# Side-chain substitutions in a minibinder against YdfG

The starting design was a 90-residue minibinder with three helices, modelled against the bacterial NADP-dependent L-serine/L-allo-threonine dehydrogenase YdfG. All structures and effects described here came from comparing computer predictions, and none was measured.

Target sequence: MEPNRIKGKIAFISGASSGIGKAVAEKLAQMGVNLILCARRAEVLAELKAQLEKEHAVEVIILAFDVRNYQEVAKNIQSLPEKWQQIDILINNAGLAIGLQPLHTYAIEDADQMIDTNIKGFTYIANSVIPLMLATDKVGTIVNIGSVAGEIAYPNGSIYCATKFAVRALSDAMRIELMDKKLKVTTVKPGLVETNFSKVRFKGDTEKANNVYKGITPLYAEDIADTIAYIVNLPDKVQITDITVTPLHQADALHVYKFGN

Starting binder sequence: SEEEEFAKAYEEFLEYASEILQKLRKDGLTPEEIEEIQEMLEELKEMYNEMRKEFAPDIDDTPDEILDALDYAFPLLIYIQALVMQAAAQ

Structure prediction before any mutation:
């Protein structure tokens, strides 16, 4: 049973309003970590902040901005009170996927949006947050959310795959560049993850929602959050560089097993 | 409302995805059955792309529930595509 080494620390989480980012926020708050939550929608972040502060003995700050806008990223992070600039953990998670079609058929605006979010937004967060982490002169952990799409490209997801390959490349370079500092860099690469959208979508009709997954066993966002919590709680000398986390019957983005006949 | 219209479209998407998955459970699919499933996958991709175009053309103005549902649907589509590709390769 591992001791809790992260209680009282400060974690910055991008893409915190849903999915993996929200699950990480919940898990780290449960472990006593104070949170900086960023996403586009202030109302959603405010609800999450209220929930986490009610349920746990932690403090939460929210930053509502678009990661695609460098000036907003820099301004919001610079506006943090001095004590909140002492960031121990970065979860660089904001990203999106648009469309499933051959490369030459993408609307350029959709391709640009994925690149602007998944590569540029990723870079803007790292550029603004890592200097603050270095200034603490403490051991810190950077967790970059990749994907199995960053390991093997597949048809009809060309731009998304390209952006996740870029995250891998940026993460590897970042780790080498920080090798003489106190910052760990881990790339977490999820496979198929289910979110709990069905509850809201079907007004509690979980049977209908569950029928889609009959014969496959996806991960939950909480499974990824548990892995991330383990990573950020490692002893100072231990760095996991890369970890791929898939459902039991998914070997990679292209090789999956179905139940049934 | 727009949310009710999306919910109906998303339900149809999930039902169609389920139909594809059900057909894929059969061992020893014939070439004709594989071609049918490939056509159904193309339709499923079109349904996803149309939902995103119609209901999330500007993420700034899109309700979080819609954005979350679309973010959920993308990896499910990729998983189904992988299954179809494997079936076609046999």
């Amino acid at each position: 049973m591992e001791p809790n080494r992260i209680k009282g620390k400060i974690a910055f989480i991008s893409g915190a309003s849903s999915g993996i980012g929200k699950a990480v926020a919940e898990k780290l708050a449960q472990m006593g970590v104070n949170l900086i939550l960023c996403a586009r929608r202030a109302e959603v972040l405010a609800e999450l902040k209220a929930q986490l502060e009610k349920e746990h003995a932690v403090e939460v700050i929210i930053l509502a901005f678009d990661v695609r806008n460098y000036q907003e990223v820099a301004k919001n992070i610079q506006s943090l009170p001095e004590k909140w600039q002492q960031i121990d953990i970065l979860i660089n998670n904001a990203g999106l996927a648009i469309g499933l079609q051959p490369l030459h058929t993408y609307a350029i605006e959709d391709a640009d949006q994925m690149i602007d979010t998944n590569i540029k937004g990723f870079t803007y967060i790292a550029n603004s947050v890592i200097p603050l982490m270095l200034a603490t002169d403490k051991v810190g952990t950077i967790v970059n959310i990749g994907s199995v799409a960053g390991e093997i490209a597949y048809p009809n997801g060309s731009i998304y795959c390209a952006t996740k390959f870029a995250v891998r490349a940026l993460s590897d370079a970042m780790r080498i560049e920080l090798m003489d500092k106190k910052l760990k860099v881990t790339t977490v690469k999820p496979g198929l993850v289910e979110t709990n959208f069905s509850k809201v979508r079907f007004k509690g009709d979980t049977e209908k929602a569950n029928n889609v997954y009959k014969g496959i066993t996806p991960l939950y966002a909480e499974d990824i959050a548990d892995t991330i919590a383990y990573i950020v709680n490692l002893p100072d000398k231990v760095q996991i560089t890369d970890i791929t986390v898939t459902p039991l019957h998914q070997a990679d983005a292209l090789h999956v097993y179905k139940f049934g006949n | 409302s727009e949310e009710e219209e999306f919910a109906k479209a998303y339900e149809e998407f999930l039902e169609y995805a389920s139909e594809i998955l059900q057909k894929l459970r059969k061992d020893g699919l014939t070439p004709e059955e594989i071609e049918e499933i490939q056509e159904m996958l193309e339709e499923l991709k079109e349904m996803y792309n149309e939902m995103r175009k119609e209901f999330a053309p500007d993420i700034d103005d899109t309700p979080d529930e819609i954005l979350d549902a679309l973010d959920y649907a993308f990896p499910l589509l990729i998983y189904i595509q992988a299954l179809v590709m494997q079936a076609a390769a046999q």

Binder helix 3 supplied much of the interface, setting aromatic and aliphatic side chains against target L100, Y154, Y160, L192 and V256. Helix 2 lay along the target loop from I98 to L100, while helix 1 reached target F197, K208 and V212. Each step made one substitution in the running best, which at first was this starting design.

## Helix 3 and the target loops

For binding to the target, I78H was predicted to be inconsequential. Isoleucine at this helix 3 position had rested against target L100 and Y154. Histidine kept Y154, let go of L100 and formed a hydrogen bond to the backbone of target A253. The polar gain may have offset the lost packing, and the starting design remained the running best.

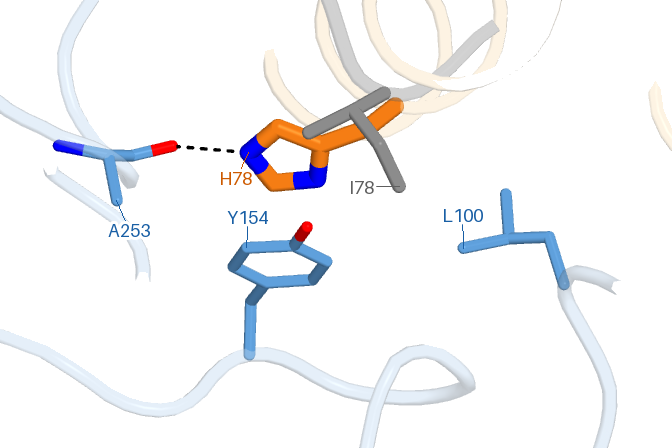
Binder substitution I78H, with the old side chain in gray, the new one in orange, and target L100, Y154 and A253 in blue. In every panel, a dashed line is a polar contact in that particular model; the text counts only contacts that most of the models share.

In the F74W mutant, modelled binding was preserved. Phenylalanine on helix 3 had sat among target A97, L100 and Y160. The larger indole ring retained these neighbours, reached target Y154 and G157, and hydrogen-bonded to the backbone of target G99. The site evidently had room for it, but the added contacts brought no clear advantage, and phenylalanine stayed.

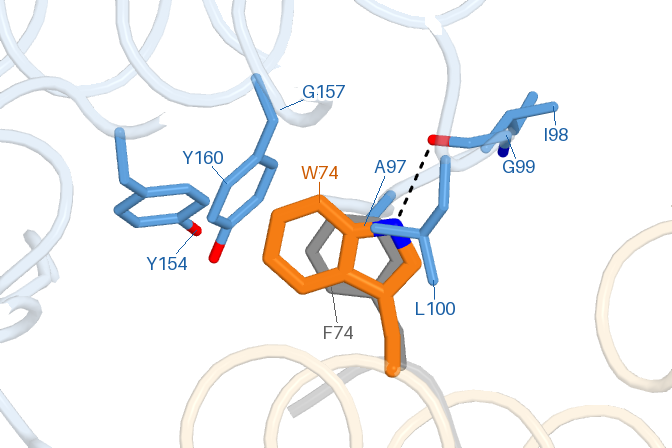
Binder F74W among target A97, G99, L100, Y154, G157 and Y160.

The binder bearing D68T was expected to engage the target about as tightly as the running best did. Aspartate, early in helix 3, had made a hydrogen bond to target S18, and threonine made one too. A negative charge therefore seemed unnecessary here. The substitution was not carried forward.

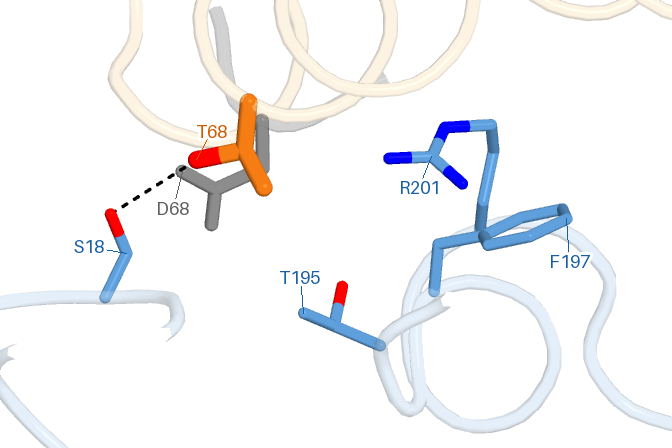
Binder D68T with target S18, T195, F197 and R201.

E65Q made little difference to computed binding. The glutamate, near the start of helix 3, had only grazed target F197 and V200, and glutamine found no consistent partner. There was probably little to lose at so peripheral a position, and the running best was unchanged.

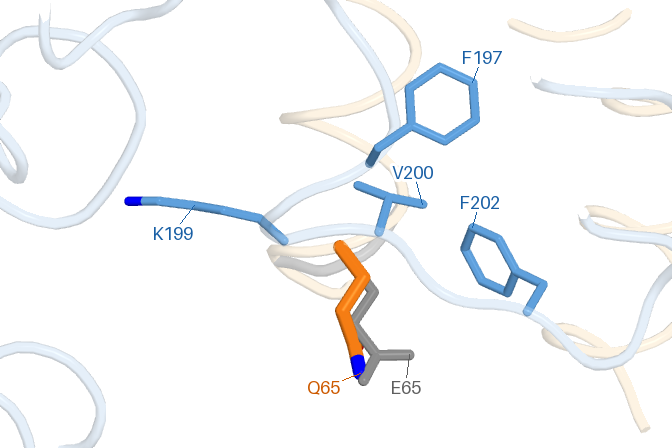
Binder E65Q near target F197, K199, V200 and F202.

## Helix 2 beside target L100

With K45M, predicted binding was greatly enhanced. Lysine on helix 2 had leaned on target L100, whereas methionine lay against both L100 and N156 of the target. Nearby, binder Y48 also gained contact with target L100. Farther away, binder Y10 and S18 picked up hydrogen bonds to the target, while binder D64 and L76 lost some packing.

Methionine is long and flexible like lysine but carries no charge. A likely explanation is that it covered the target's leucine without the cost of drawing a charged group away from water. The K45M design became the running best.

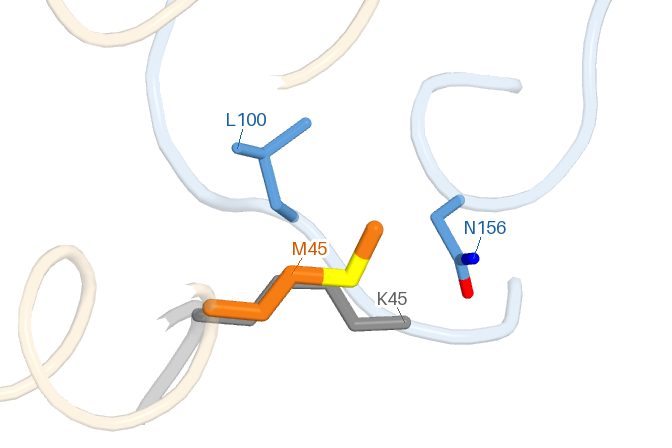
Binder K45M beside target L100 and N156.

The N49Q binder was predicted to hold the target less tightly than the running best did. One helical turn from position 45, asparagine had hydrogen-bonded to the backbone of target L100, and glutamine kept that bond. Binder Y48 and F74 gained contacts with the same target loop, but binder I59, D64 and D68 lost contacts elsewhere. Accommodating the longer amide may have shifted the binder on its site. N49 was retained.

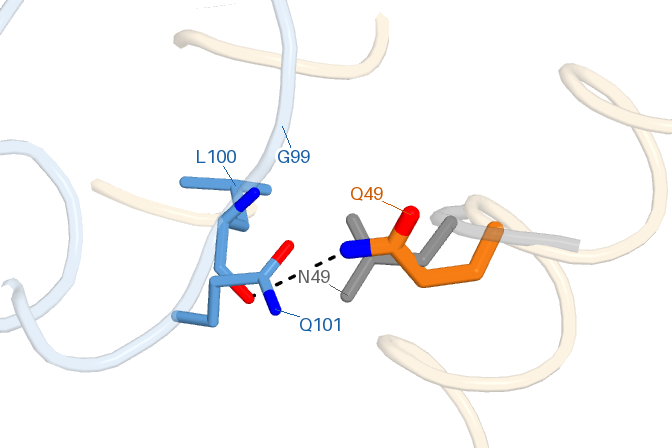
Binder N49Q with target G99, L100 and Q101.

## Helix 3 near target V256 and L192

Q86V was harmful to modelled binding. Near the end of helix 3, glutamine had reached the backbone of target V256 with a hydrogen bond. Valine, a shorter side chain with no polar group, merely brushed target L254 and V256. Loss of that bond plausibly explained the decline, and glutamine stayed.

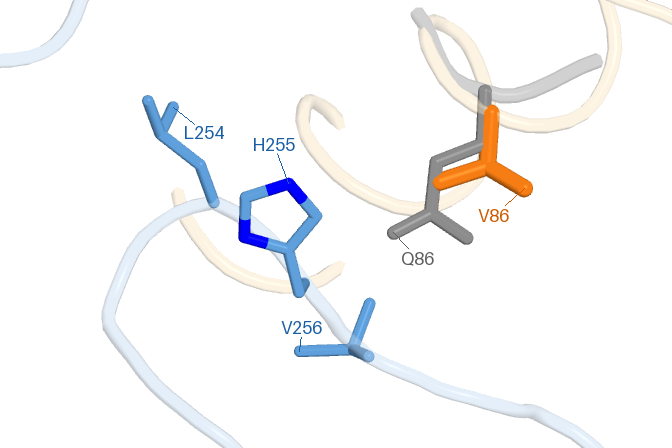
Binder Q86V beside target L254, H255 and V256.

In the Y79Q mutant, expected binding was diminished. Tyrosine had nestled among target L192, I216, Q250 and V256 and bonded to the backbone of target Y257. Glutamine still touched the nonpolar residues, but its hydrogen bond went to target Q250, and binder A82 lost contact with target V256. A slender amide probably filled this largely hydrophobic site less well than a ring. Y79 was kept.

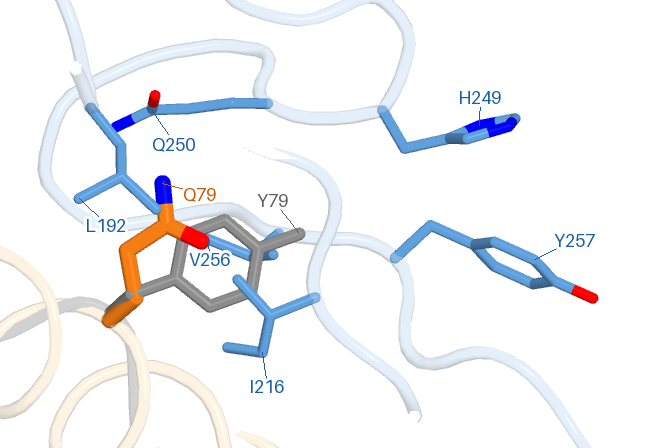
Binder Y79Q among target L192, I216, Q250, V256 and Y257.

The binder bearing Y72F was computed to engage the target about as tightly as the running best did. Tyrosine had lain along target L192 to T195 and against target Y213 and P218. Phenylalanine held all of these except T195, suggesting that the ring mattered more than its hydroxyl. The substitution was not adopted.

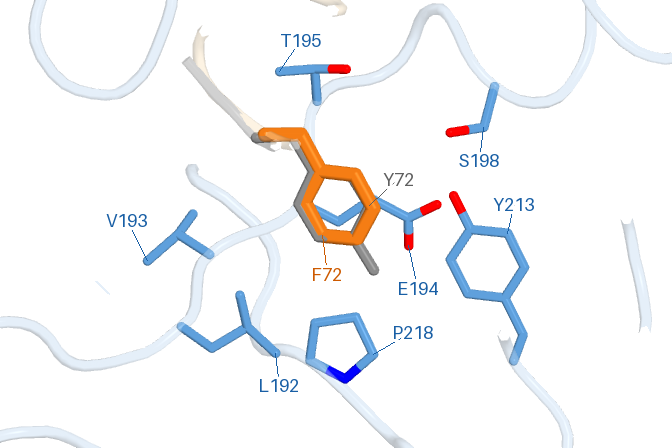
Binder Y72F with target L192, V193, E194, T195, Y213 and P218.

## Helices 1 and 3 near target N211 and Y160

For predicted binding, S18Q was of little consequence. The binder's serine, on helix 1, had formed a hydrogen bond to the backbone of target N211. Glutamine only skimmed target N211, V212 and K214, and the salt bridge from binder E15 to target K208 was among other contacts lost. These interactions apparently contributed little on balance, and the running best stood.

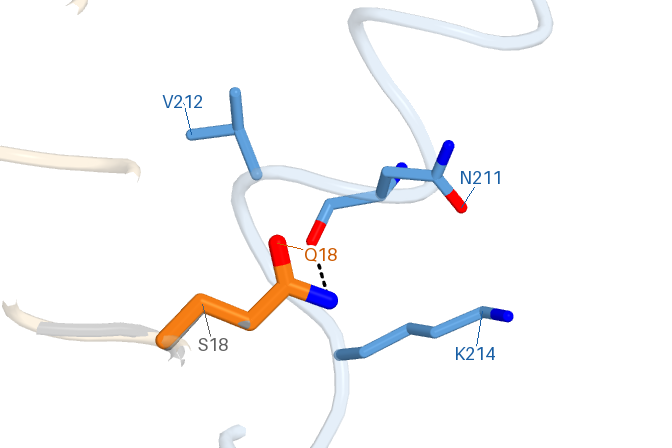
Binder S18Q near target N211, V212 and K214.

In the P75H mutant, computed binding was enhanced. Proline, in the middle of helix 3, had touched target L192, while histidine settled against target Y160. Binder Y48 and F74 also gained contacts with target G99 and I98, respectively, although some more distant contacts were lost.

Histidine offers an aromatic ring with polar nitrogens, a good partner for tyrosine. It also restores the backbone NH that proline lacks, which may have steadied the helix. This step could not separate the two effects. P75H joined K45M in the running best.

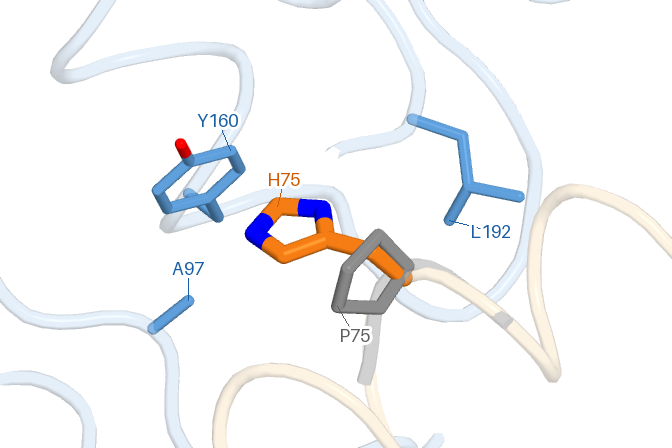
Binder P75H with target A97, Y160 and L192.

The S18N binder was modelled as holding the target about as tightly as the running best did. Asparagine reproduced the serine's hydrogen bond to the backbone of target N211. Since glutamine had lost that bond without a clear penalty, this helix 1 position appeared tolerant. Serine remained.

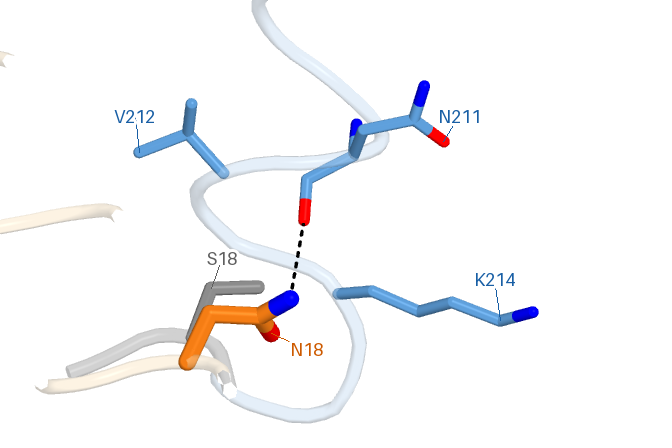
Binder S18N near target N211, V212 and K214.

## Around target P155 and N156

M45I had little effect on predicted binding. Methionine had spanned target L100 and N156, whereas the shorter, branched isoleucine touched only L100. Taken with the lysine result, this suggested that an uncharged, nonpolar side chain beside the leucine mattered more than reaching the asparagine. Methionine stayed in the running best.

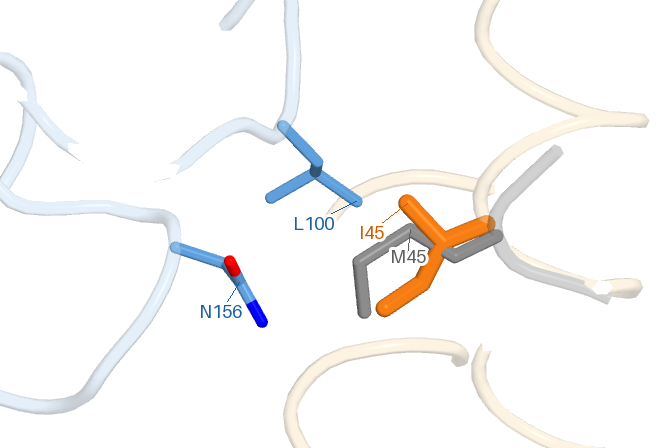
Binder M45I beside target L100 and N156.

With Q81V, modelled binding was diminished. This helix 3 glutamine had rested on target P155 and hydrogen-bonded both to its backbone and to target N156. Valine made no lasting contact, and binder M85 also lost its hold on target P155. The site seemed to need the reach and polarity of the amide, so Q81 was retained.

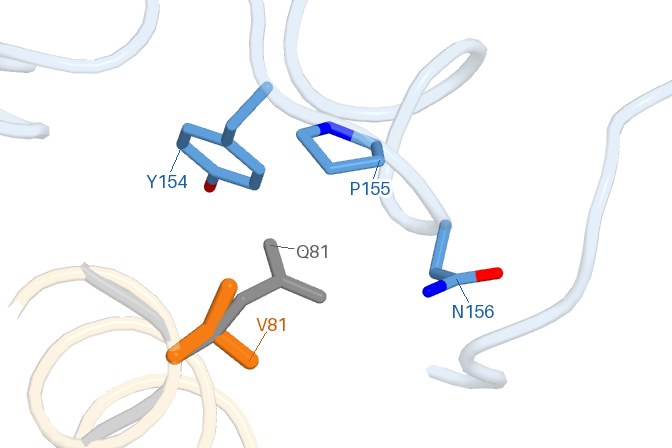
Binder Q81V with target Y154, P155 and N156.

## Beside target F197, A97 and L100

The binder bearing F6L was expected to engage the target about as tightly as the running best did. Phenylalanine, early in helix 1, had lain against target F197, and leucine did likewise. An aromatic ring seemed unnecessary for this contact. The substitution was not carried forward.

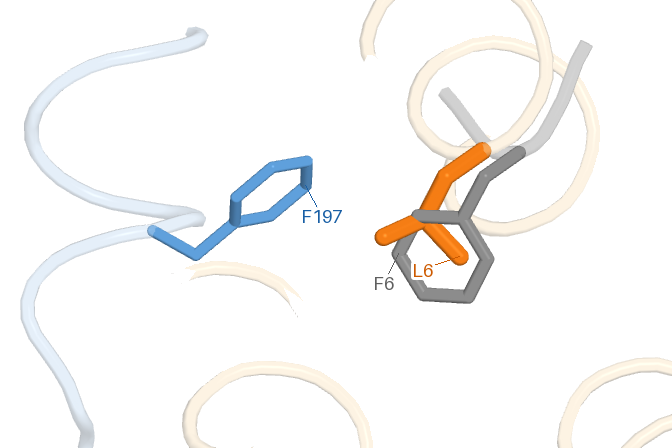
Binder F6L beside target F197.

For computed binding, D71N was inconsequential. Aspartate on helix 3 and its similarly sized, neutral replacement both made only glancing contact with target A97. The charge appeared to do little at the interface, and the running best was unchanged.

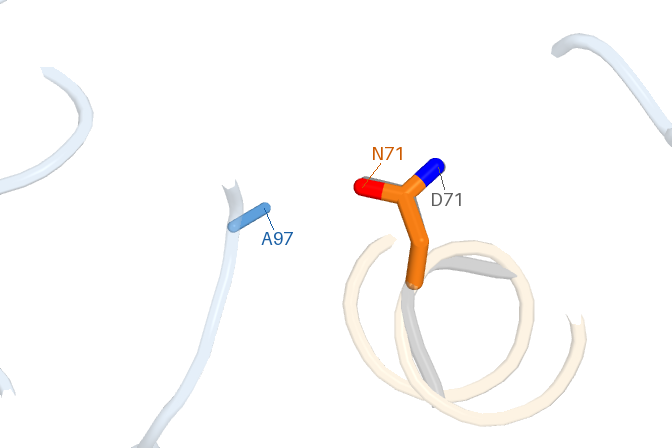
Binder D71N near target A97.

In the L77A mutant, predicted binding was enhanced. Leucine on helix 3 had pressed against target L100, which alanine scarcely reached. Elsewhere, binder E15 regained its salt bridge with target K208 and binder M85 met target L254, while binder F6 and D68 lost packing on target F197 and T195, respectively.

The local contacts did not explain the improvement. One possibility is relief of crowding, since binder M45, Y48, F74 and I78 also gathered around target L100. L77A was carried forward.

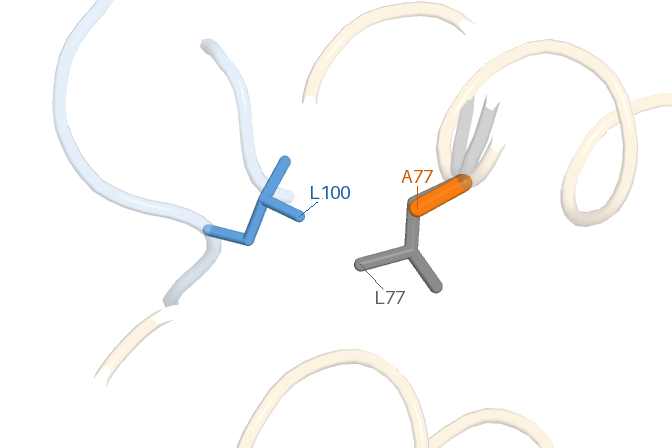
Binder L77A beside target L100.

## The whole interface

The overall best design combined K45M, P75H and L77A. It was predicted to bind far better than the starting design, and its interface was modelled with confidence. In that complex, binder H75 both touched target Y160 and hydrogen-bonded to it.

Final binder sequence: SEEEEFAKAYEEFLEYASEILQKLRKDGLTPEEIEEIQEMLEELMEMYNEMRKEFAPDIDDTPDEILDALDYAFHLAIYIQALVMQAAAQ

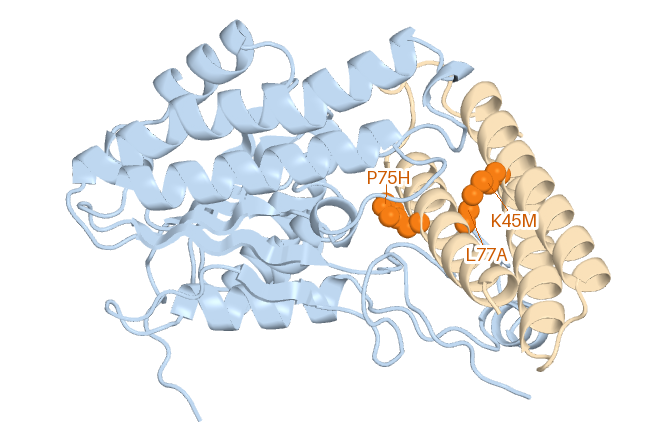
The final complex, with the target in pale blue, the binder in pale orange and the side chains that differ from the start as orange spheres.

The predictions favored a binder that covered target L100 with nonpolar side chains: methionine or isoleucine at binder position 45, phenylalanine or tryptophan at 74, and a small alanine at 77. Along helix 3, they favored histidine at 75 against target Y160 and tyrosine at 79 among target L192, I216 and V256, while either tyrosine or phenylalanine served at 72. They also favored amides of suitable length directed at the target backbone, namely asparagine at binder position 49 and glutamine at 81 and 86.

Binder positions 6, 18, 65, 68, 71 and 78 tolerated the alternatives tried. By these predictions, the choices to avoid in the binder were lysine at 45, the longer glutamine at 49, proline at 75, leucine at 77, glutamine in place of the ring at 79, and valine at 81 or 86.